Student: What is the target?

Tutor: A sensory box histidine kinase/response regulator from Mameliella, possibly just one domain of it. The site is a largely helical face with neighboring loops.

Student: Here is the target sequence: MESSVHLTDATKILVIEDNGPFLAALADTLEMIGYAVEQLSDPARALNRVASAPGFDILVIDLHLGASLSGTEVAQAARQSAPDLPVIFLTGGQTDGPPPTLASSELVMKTDGPMALRDALDRASAALAD

And the starting 69-residue minibinder: HITEEEVEELFLAHKEAVRKYRKLVKKIEAGEATEEEVKEAERLFIIALKLFIMYSNAFAQLEEQLRQQ

Predicted complex (target, then binder):
């Protein structure tokens, strides 16, 4: 268990995903690895949440948040308040690479599993240590 | 290909593995776990990760099937 996460202070991840069961499973898995997780399942609240006072260190967000909002739009809004915020996008589809206009972001396929996500989170956590 | 029932089975299996793992972690943190219970927690951690991979793959496959309809 000690081998899974060695972040000395619990790094807090805001996870935005509109499918409740998947969000719960992802949050449980990230908590097992050692992260603190804030879950947000309602896309209508996403822009306001990321614009308000911080309280998280990394954004993990589904590229597809229903018909009216993309994860890229939410991440861009978050970066206005936190320009160095690490962002990891999740996708389940065959989507071309990450958005070219969002530097220091990664795209992880849901089919790549938690090891790919953990590797991305390790890189994001290292960036925070700067 | 994949059915909603199959995806739900994986979700529930993952949830159960996490529940068992967390129960043992609480014993470990309290200093009450046996060596065997520590090893079981390590096994459950790996099982829960593997189940999440399987669930995430199945969930993504189901989403794709529904978008093609």

How do they meet?

Tutor: Two binder helices lie across the target's Phe22, Ala25, Thr29 and Met32, reaching toward Lys110 and Pro114. All structures and binding effects here come from prediction, not measurement. Each mutant changes the binder and is compared with the template, the best design so far.

Student: What about phenylalanine 11 to glycine, arginine 22 to proline and serine 56 to alanine?

Tutor: That ranks far lower. Gone are Phe11's packing against the target's Pro21 and Ala25, Arg22's salt bridges to Asp28 and Glu31, and Ser56's hydrogen bond to the Lys110 backbone. Glycine and proline may also destabilize the first helix.

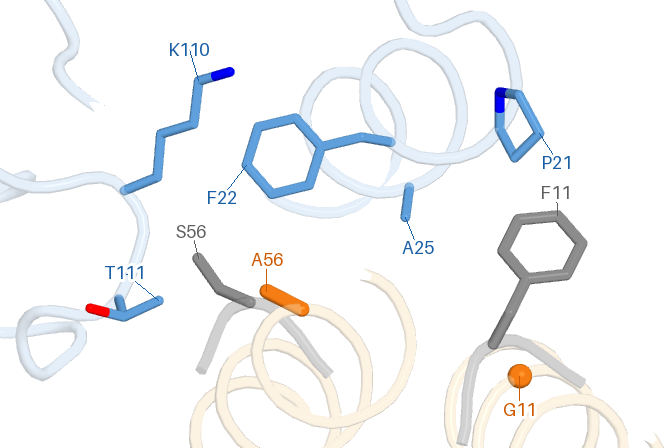
Serine 56 to alanine and phenylalanine 11 to glycine, with old side chains gray, new ones orange, and target residues including Pro21, Ala25 and Lys110 blue. Only one of the repeated predictions is pictured each time, with dashes for its possible hydrogen bonds; the description keeps to bonds found in a majority of the models.

Student: Isoleucine 53 to threonine, asparagine 57 to lysine and phenylalanine 59 to histidine?

Tutor: This ranks higher and becomes the template. Thr53 only grazes the target's Pro114, where isoleucine packed. Lys57 keeps the contact with Thr111, and His59 those with Asn19 and Phe22. The contacts don't explain the gain.

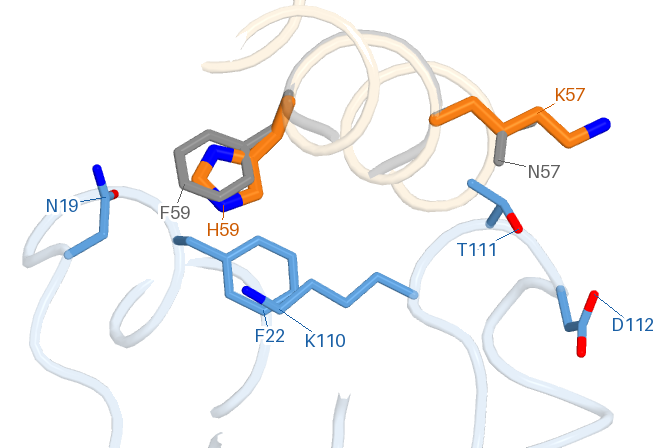
Phenylalanine 59 to histidine and asparagine 57 to lysine, near target Asn19, Phe22 and Thr111.

Student: Phenylalanine 11 to isoleucine, threonine 53 to isoleucine and glutamate 64 to glutamine?

Tutor: The calculation strongly disfavors them. Ile11 touches the target's Ala25 but misses Pro21, perhaps for lack of a broad ring. Ile53 regains Pro114, and position 64 still meets Gln94. No change can be blamed alone.

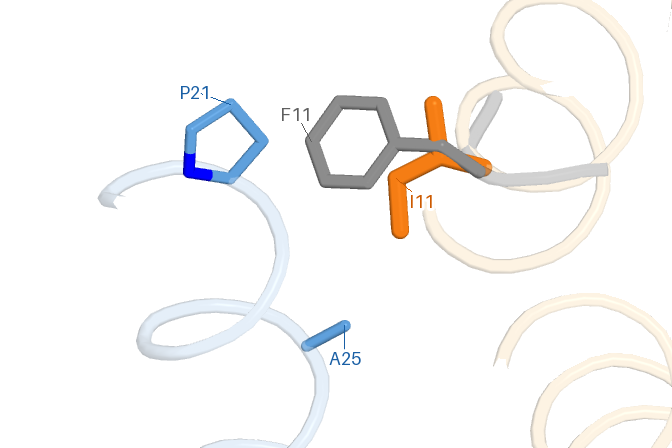
Phenylalanine 11 to isoleucine, beside target Pro21 and Ala25.

Student: Phenylalanine 52 to methionine, threonine 53 to isoleucine and alanine 60 to valine?

Tutor: A much poorer predicted binder. Met52 keeps the target's Phe22, Ala25, Leu26, Thr29 and Pro114 as neighbors, but a flexible chain may fill that hollow less well than a ring. Ile53 and Val60 add packing, while the binder's Ser56 and Glu63 lose their polar bonds to Lys110.

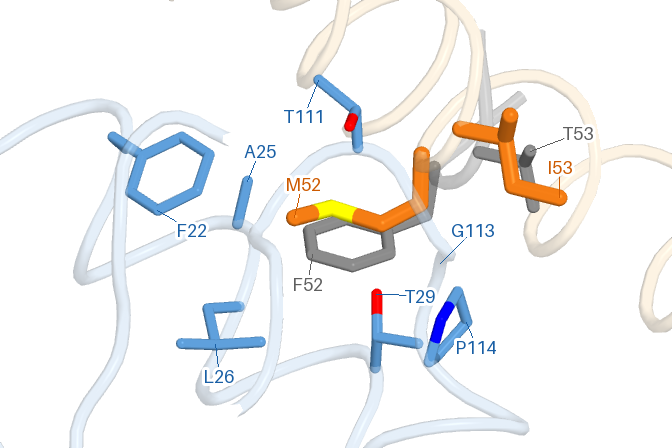
Phenylalanine 52 to methionine and threonine 53 to isoleucine, among target Phe22, Leu26, Thr29 and Pro114.

Student: Arginine 22 to glutamate, tyrosine 55 to phenylalanine and serine 56 to lysine?

Tutor: These are expected to reduce affinity sharply. The binder docks differently, and none of the three holds a contact. Glu22 may be repelled by the target's Asp28 and Glu31, and Phe55 lacks the hydroxyl that bonded to the target's Phe22 backbone.

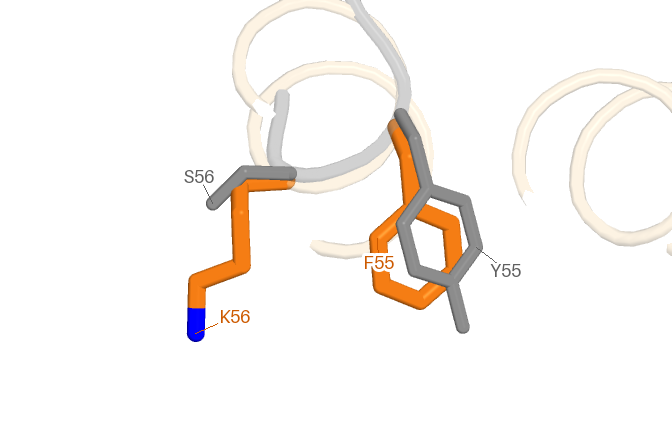
Tyrosine 55 to phenylalanine and serine 56 to lysine, with the old binder laid onto the new pose and no target residue near enough to draw.

Student: Phenylalanine 11 to isoleucine, arginine 22 to asparagine and leucine 49 to aspartate?

Tutor: The mutant ranks far lower. Ile11 reaches both target partners this time, but Asn22 forfeits the salt bridges. Asp49 loses leucine's contact with the target's Ile33 and puts a charge beside nonpolar Pro114 and Met115, which is probably costly.

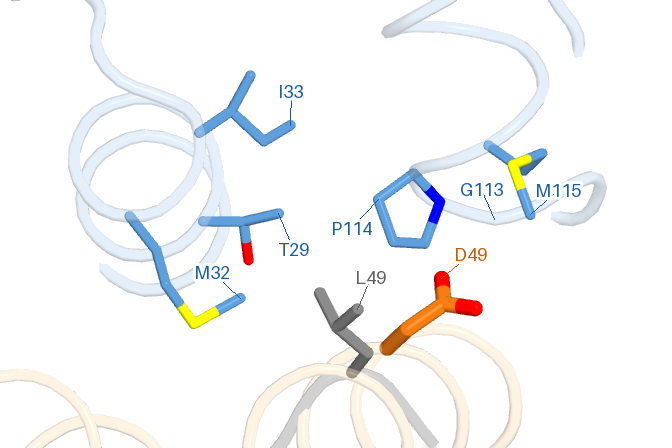
Leucine 49 to aspartate, near target Ile33, Pro114 and Met115.

Student: Phenylalanine 45 to arginine?

Tutor: It ranks about level. Arginine's long stem still rests on the target's Met32, and it adds a hydrogen bond to that residue's backbone. A ring seems unnecessary here.

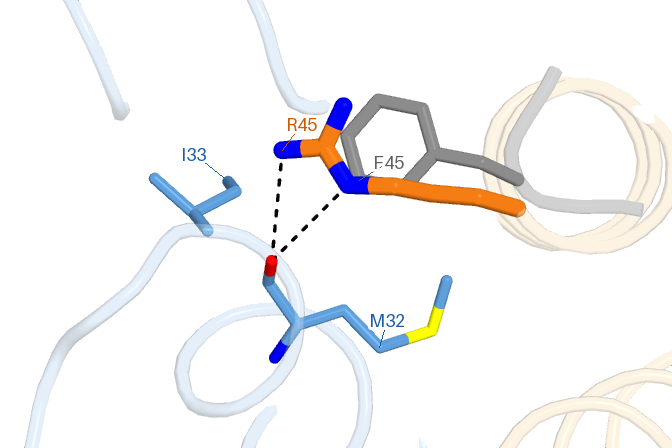
Phenylalanine 45 to arginine, beside target Met32 and Ile33.

Student: Leucine 49 to methionine, phenylalanine 52 to tyrosine and glutamate 64 to threonine?

Tutor: Predicted affinity hardly moves. Tyr52 preserves the ring and its contacts. Met49 trades the target's Ile33 for Thr29, Met32 and Pro114, while Thr64 lets go of Gln94. The nonpolar packing survives, which may be enough.

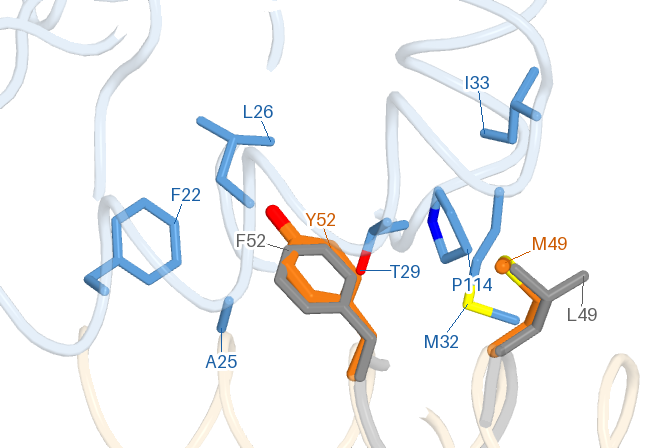
Phenylalanine 52 to tyrosine and leucine 49 to methionine, among target Phe22, Thr29, Met32 and Pro114.

Student: Serine 56 to threonine?

Tutor: The calculation disfavors it. Thr56 keeps the backbone hydrogen bond and adds packing on the target's Phe22, but the binder's His59 loses Asn19 and Glu63 loses its Lys110 salt bridge. The extra methyl may nudge the helix away.

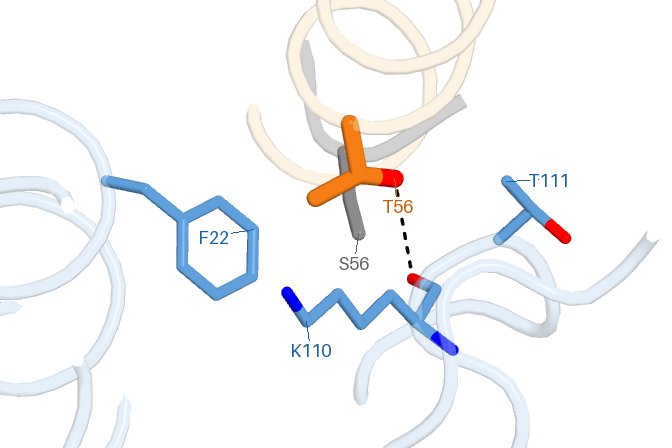
Serine 56 to threonine, near target Phe22, Lys110 and Thr111.

Student: Phenylalanine 45 to alanine, tyrosine 55 to lysine and alanine 60 to methionine?

Tutor: This ranks far lower, with no reliable docking to interpret. It removes rings that covered the target's Met32, Phe22 and Ala25, and puts a long chain where alanine met Gly92. Any of these could matter.

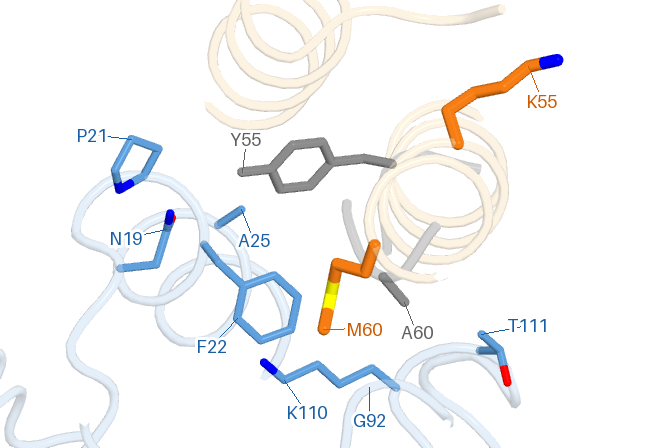
Alanine 60 to methionine and tyrosine 55 to lysine, laid onto the template's pose near target Phe22, Ala25 and Gly92.

Student: Alanine 60 to valine alone?

Tutor: That is expected to enhance affinity, and it becomes the template. Alanine touched only the target's Gly92, while valine also packs against Lys110 and Thr111. Filling that space apparently outweighs losing the bonds from the binder's Ser56 and Glu63 to Lys110. The earlier mutant containing Val60 therefore probably suffered from Met52, Ile53 or both.

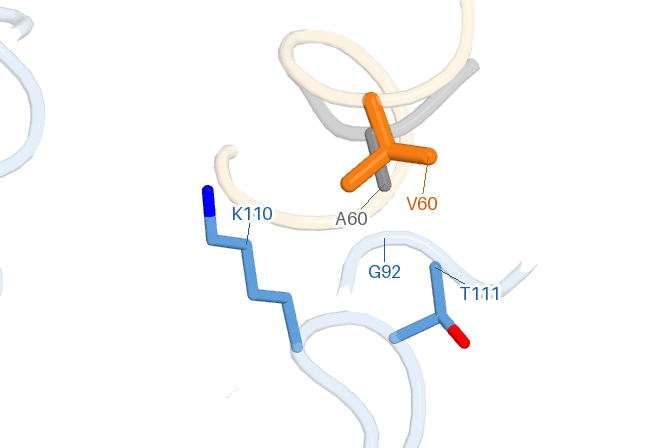
Alanine 60 to valine, against target Gly92, Lys110 and Thr111.

Student: Histidine 59 to phenylalanine?

Tutor: The ranking is essentially unchanged. Either ring lies against the target's Asn19 and Phe22. This suggests the earlier gain owed more to Thr53 or Lys57 than to His59.

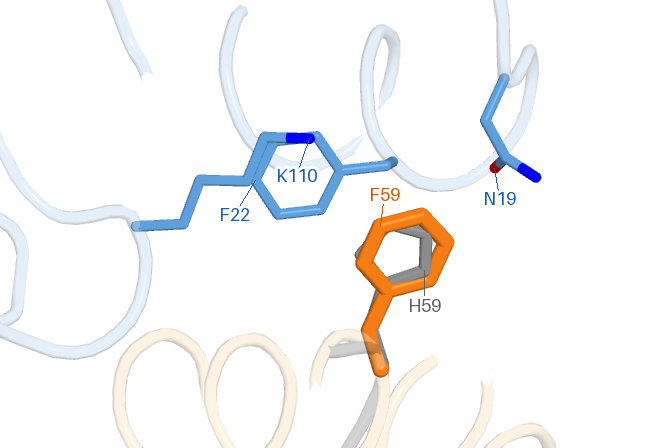
Histidine 59 to phenylalanine, beside target Asn19 and Phe22.

Student: Tyrosine 21 to aspartate?

Tutor: The calculation has no real preference. Aspartate still touches the target's Met32, and the binder's Leu49 regains Ile33. Tolerating so different a side chain suggests that position 21 is peripheral.

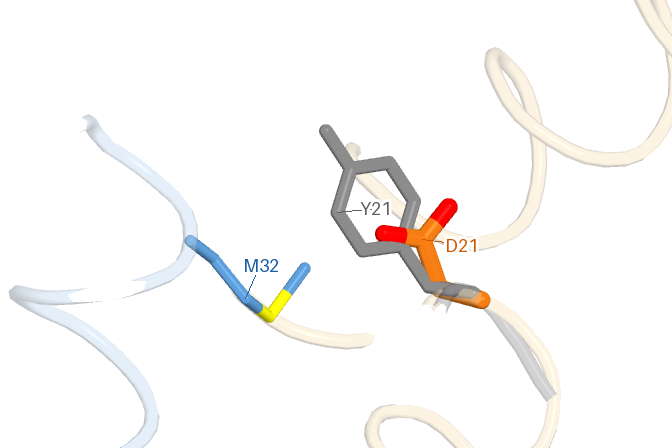
Tyrosine 21 to aspartate, beside target Met32.

Student: Serine 56 to glutamine?

Tutor: It is a far poorer predicted binder. In this template, serine only brushes the target's Phe22 and Lys110. Glutamine packs on both and restores the backbone hydrogen bond, so lost contacts aren't the explanation. As with threonine, I infer crowding.

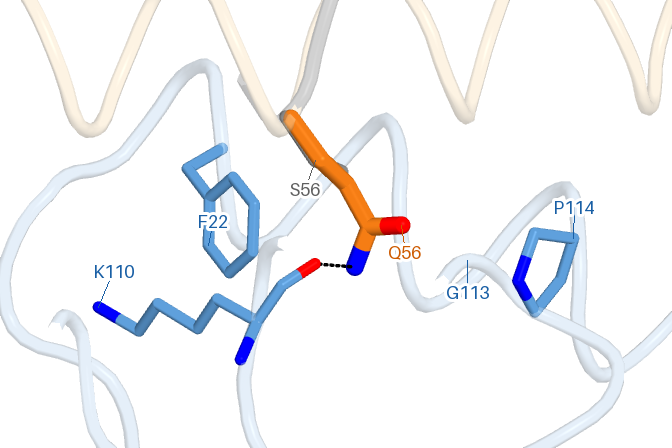
Serine 56 to glutamine, near target Phe22, Lys110 and Pro114.

Student: Histidine 14 to phenylalanine, phenylalanine 45 to methionine and threonine 53 to methionine?

Tutor: These rank alongside the template. Phe14 keeps the target's Ala25 and exchanges a hydrogen bond to Thr29 for packing on Asp28, which also gains a salt bridge from the binder's Lys15. Met45 and Met53 retain Met32 and Gly113, respectively. Gains and losses may cancel.

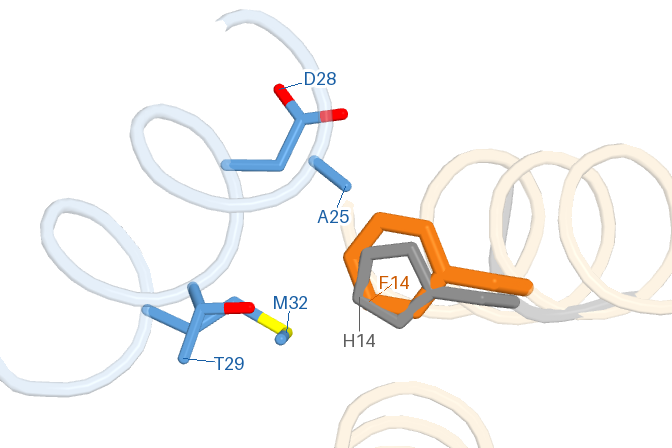
Histidine 14 to phenylalanine, near target Ala25, Asp28 and Thr29.

Student: Phenylalanine 11 to tryptophan, valine 18 to histidine and alanine 48 to lysine?

Tutor: They are heavily disfavored by the calculation, and the binder's placement is uncertain. All three enlarge side chains that already touched the target, Phe11 at Pro21 and Ala25, Val18 and Ala48 at Met32. Crowding is plausible but unconfirmed.

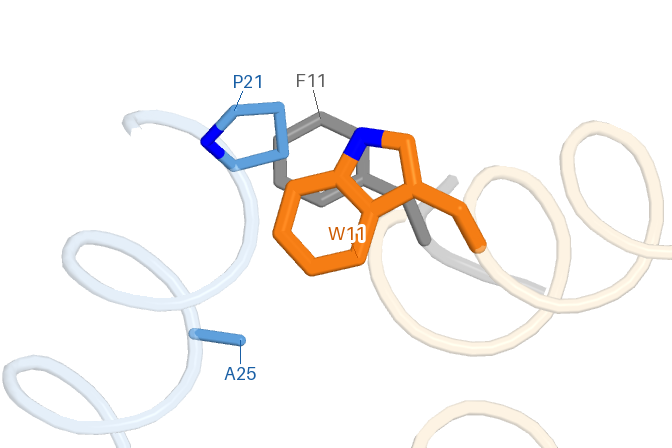
Phenylalanine 11 to tryptophan, beside target Pro21 and Ala25.

Student: Which design is best overall?

Tutor: The template carrying Thr53, Lys57, His59 and Val60. It ranks far higher than the start, with a confidently predicted interface.

Its sequence is: HITEEEVEELFLAHKEAVRKYRKLVKKIEAGEATEEEVKEAERLFIIALKLFTMYSKAHVQLEEQLRQQ

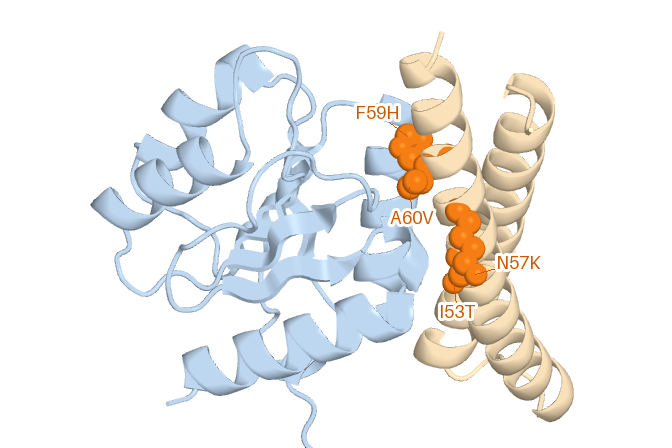
The final complex, with the target pale blue, the binder pale orange and side chains that differ from the start as orange spheres.

Student: So what does this target want from a binder?

Tutor: The predictions favor a nonpolar center with polar anchors. That means an aromatic ring at binder position 52, between the target's Phe22, Leu26 and Pro114, with Tyr55 bonding to the Phe22 backbone. Phe11 covers Pro21 and Ala25, Arg22 pairs with Asp28 and Glu31, and position 49 suits leucine or methionine. These preferences are tentative, because they come from combined changes.

Single changes give firmer guidance: the calculation favors valine over alanine at 60 and small serine at 56, while positions 21, 45 and 59 accept alternatives. Keep Thr53 and Lys57, which arrived in a favored mutant. Avoid bulk at 56, and be wary of enlarging 18 and 48, charging 49 or breaking the first helix. Extra contacts alone don't make a better predicted binder.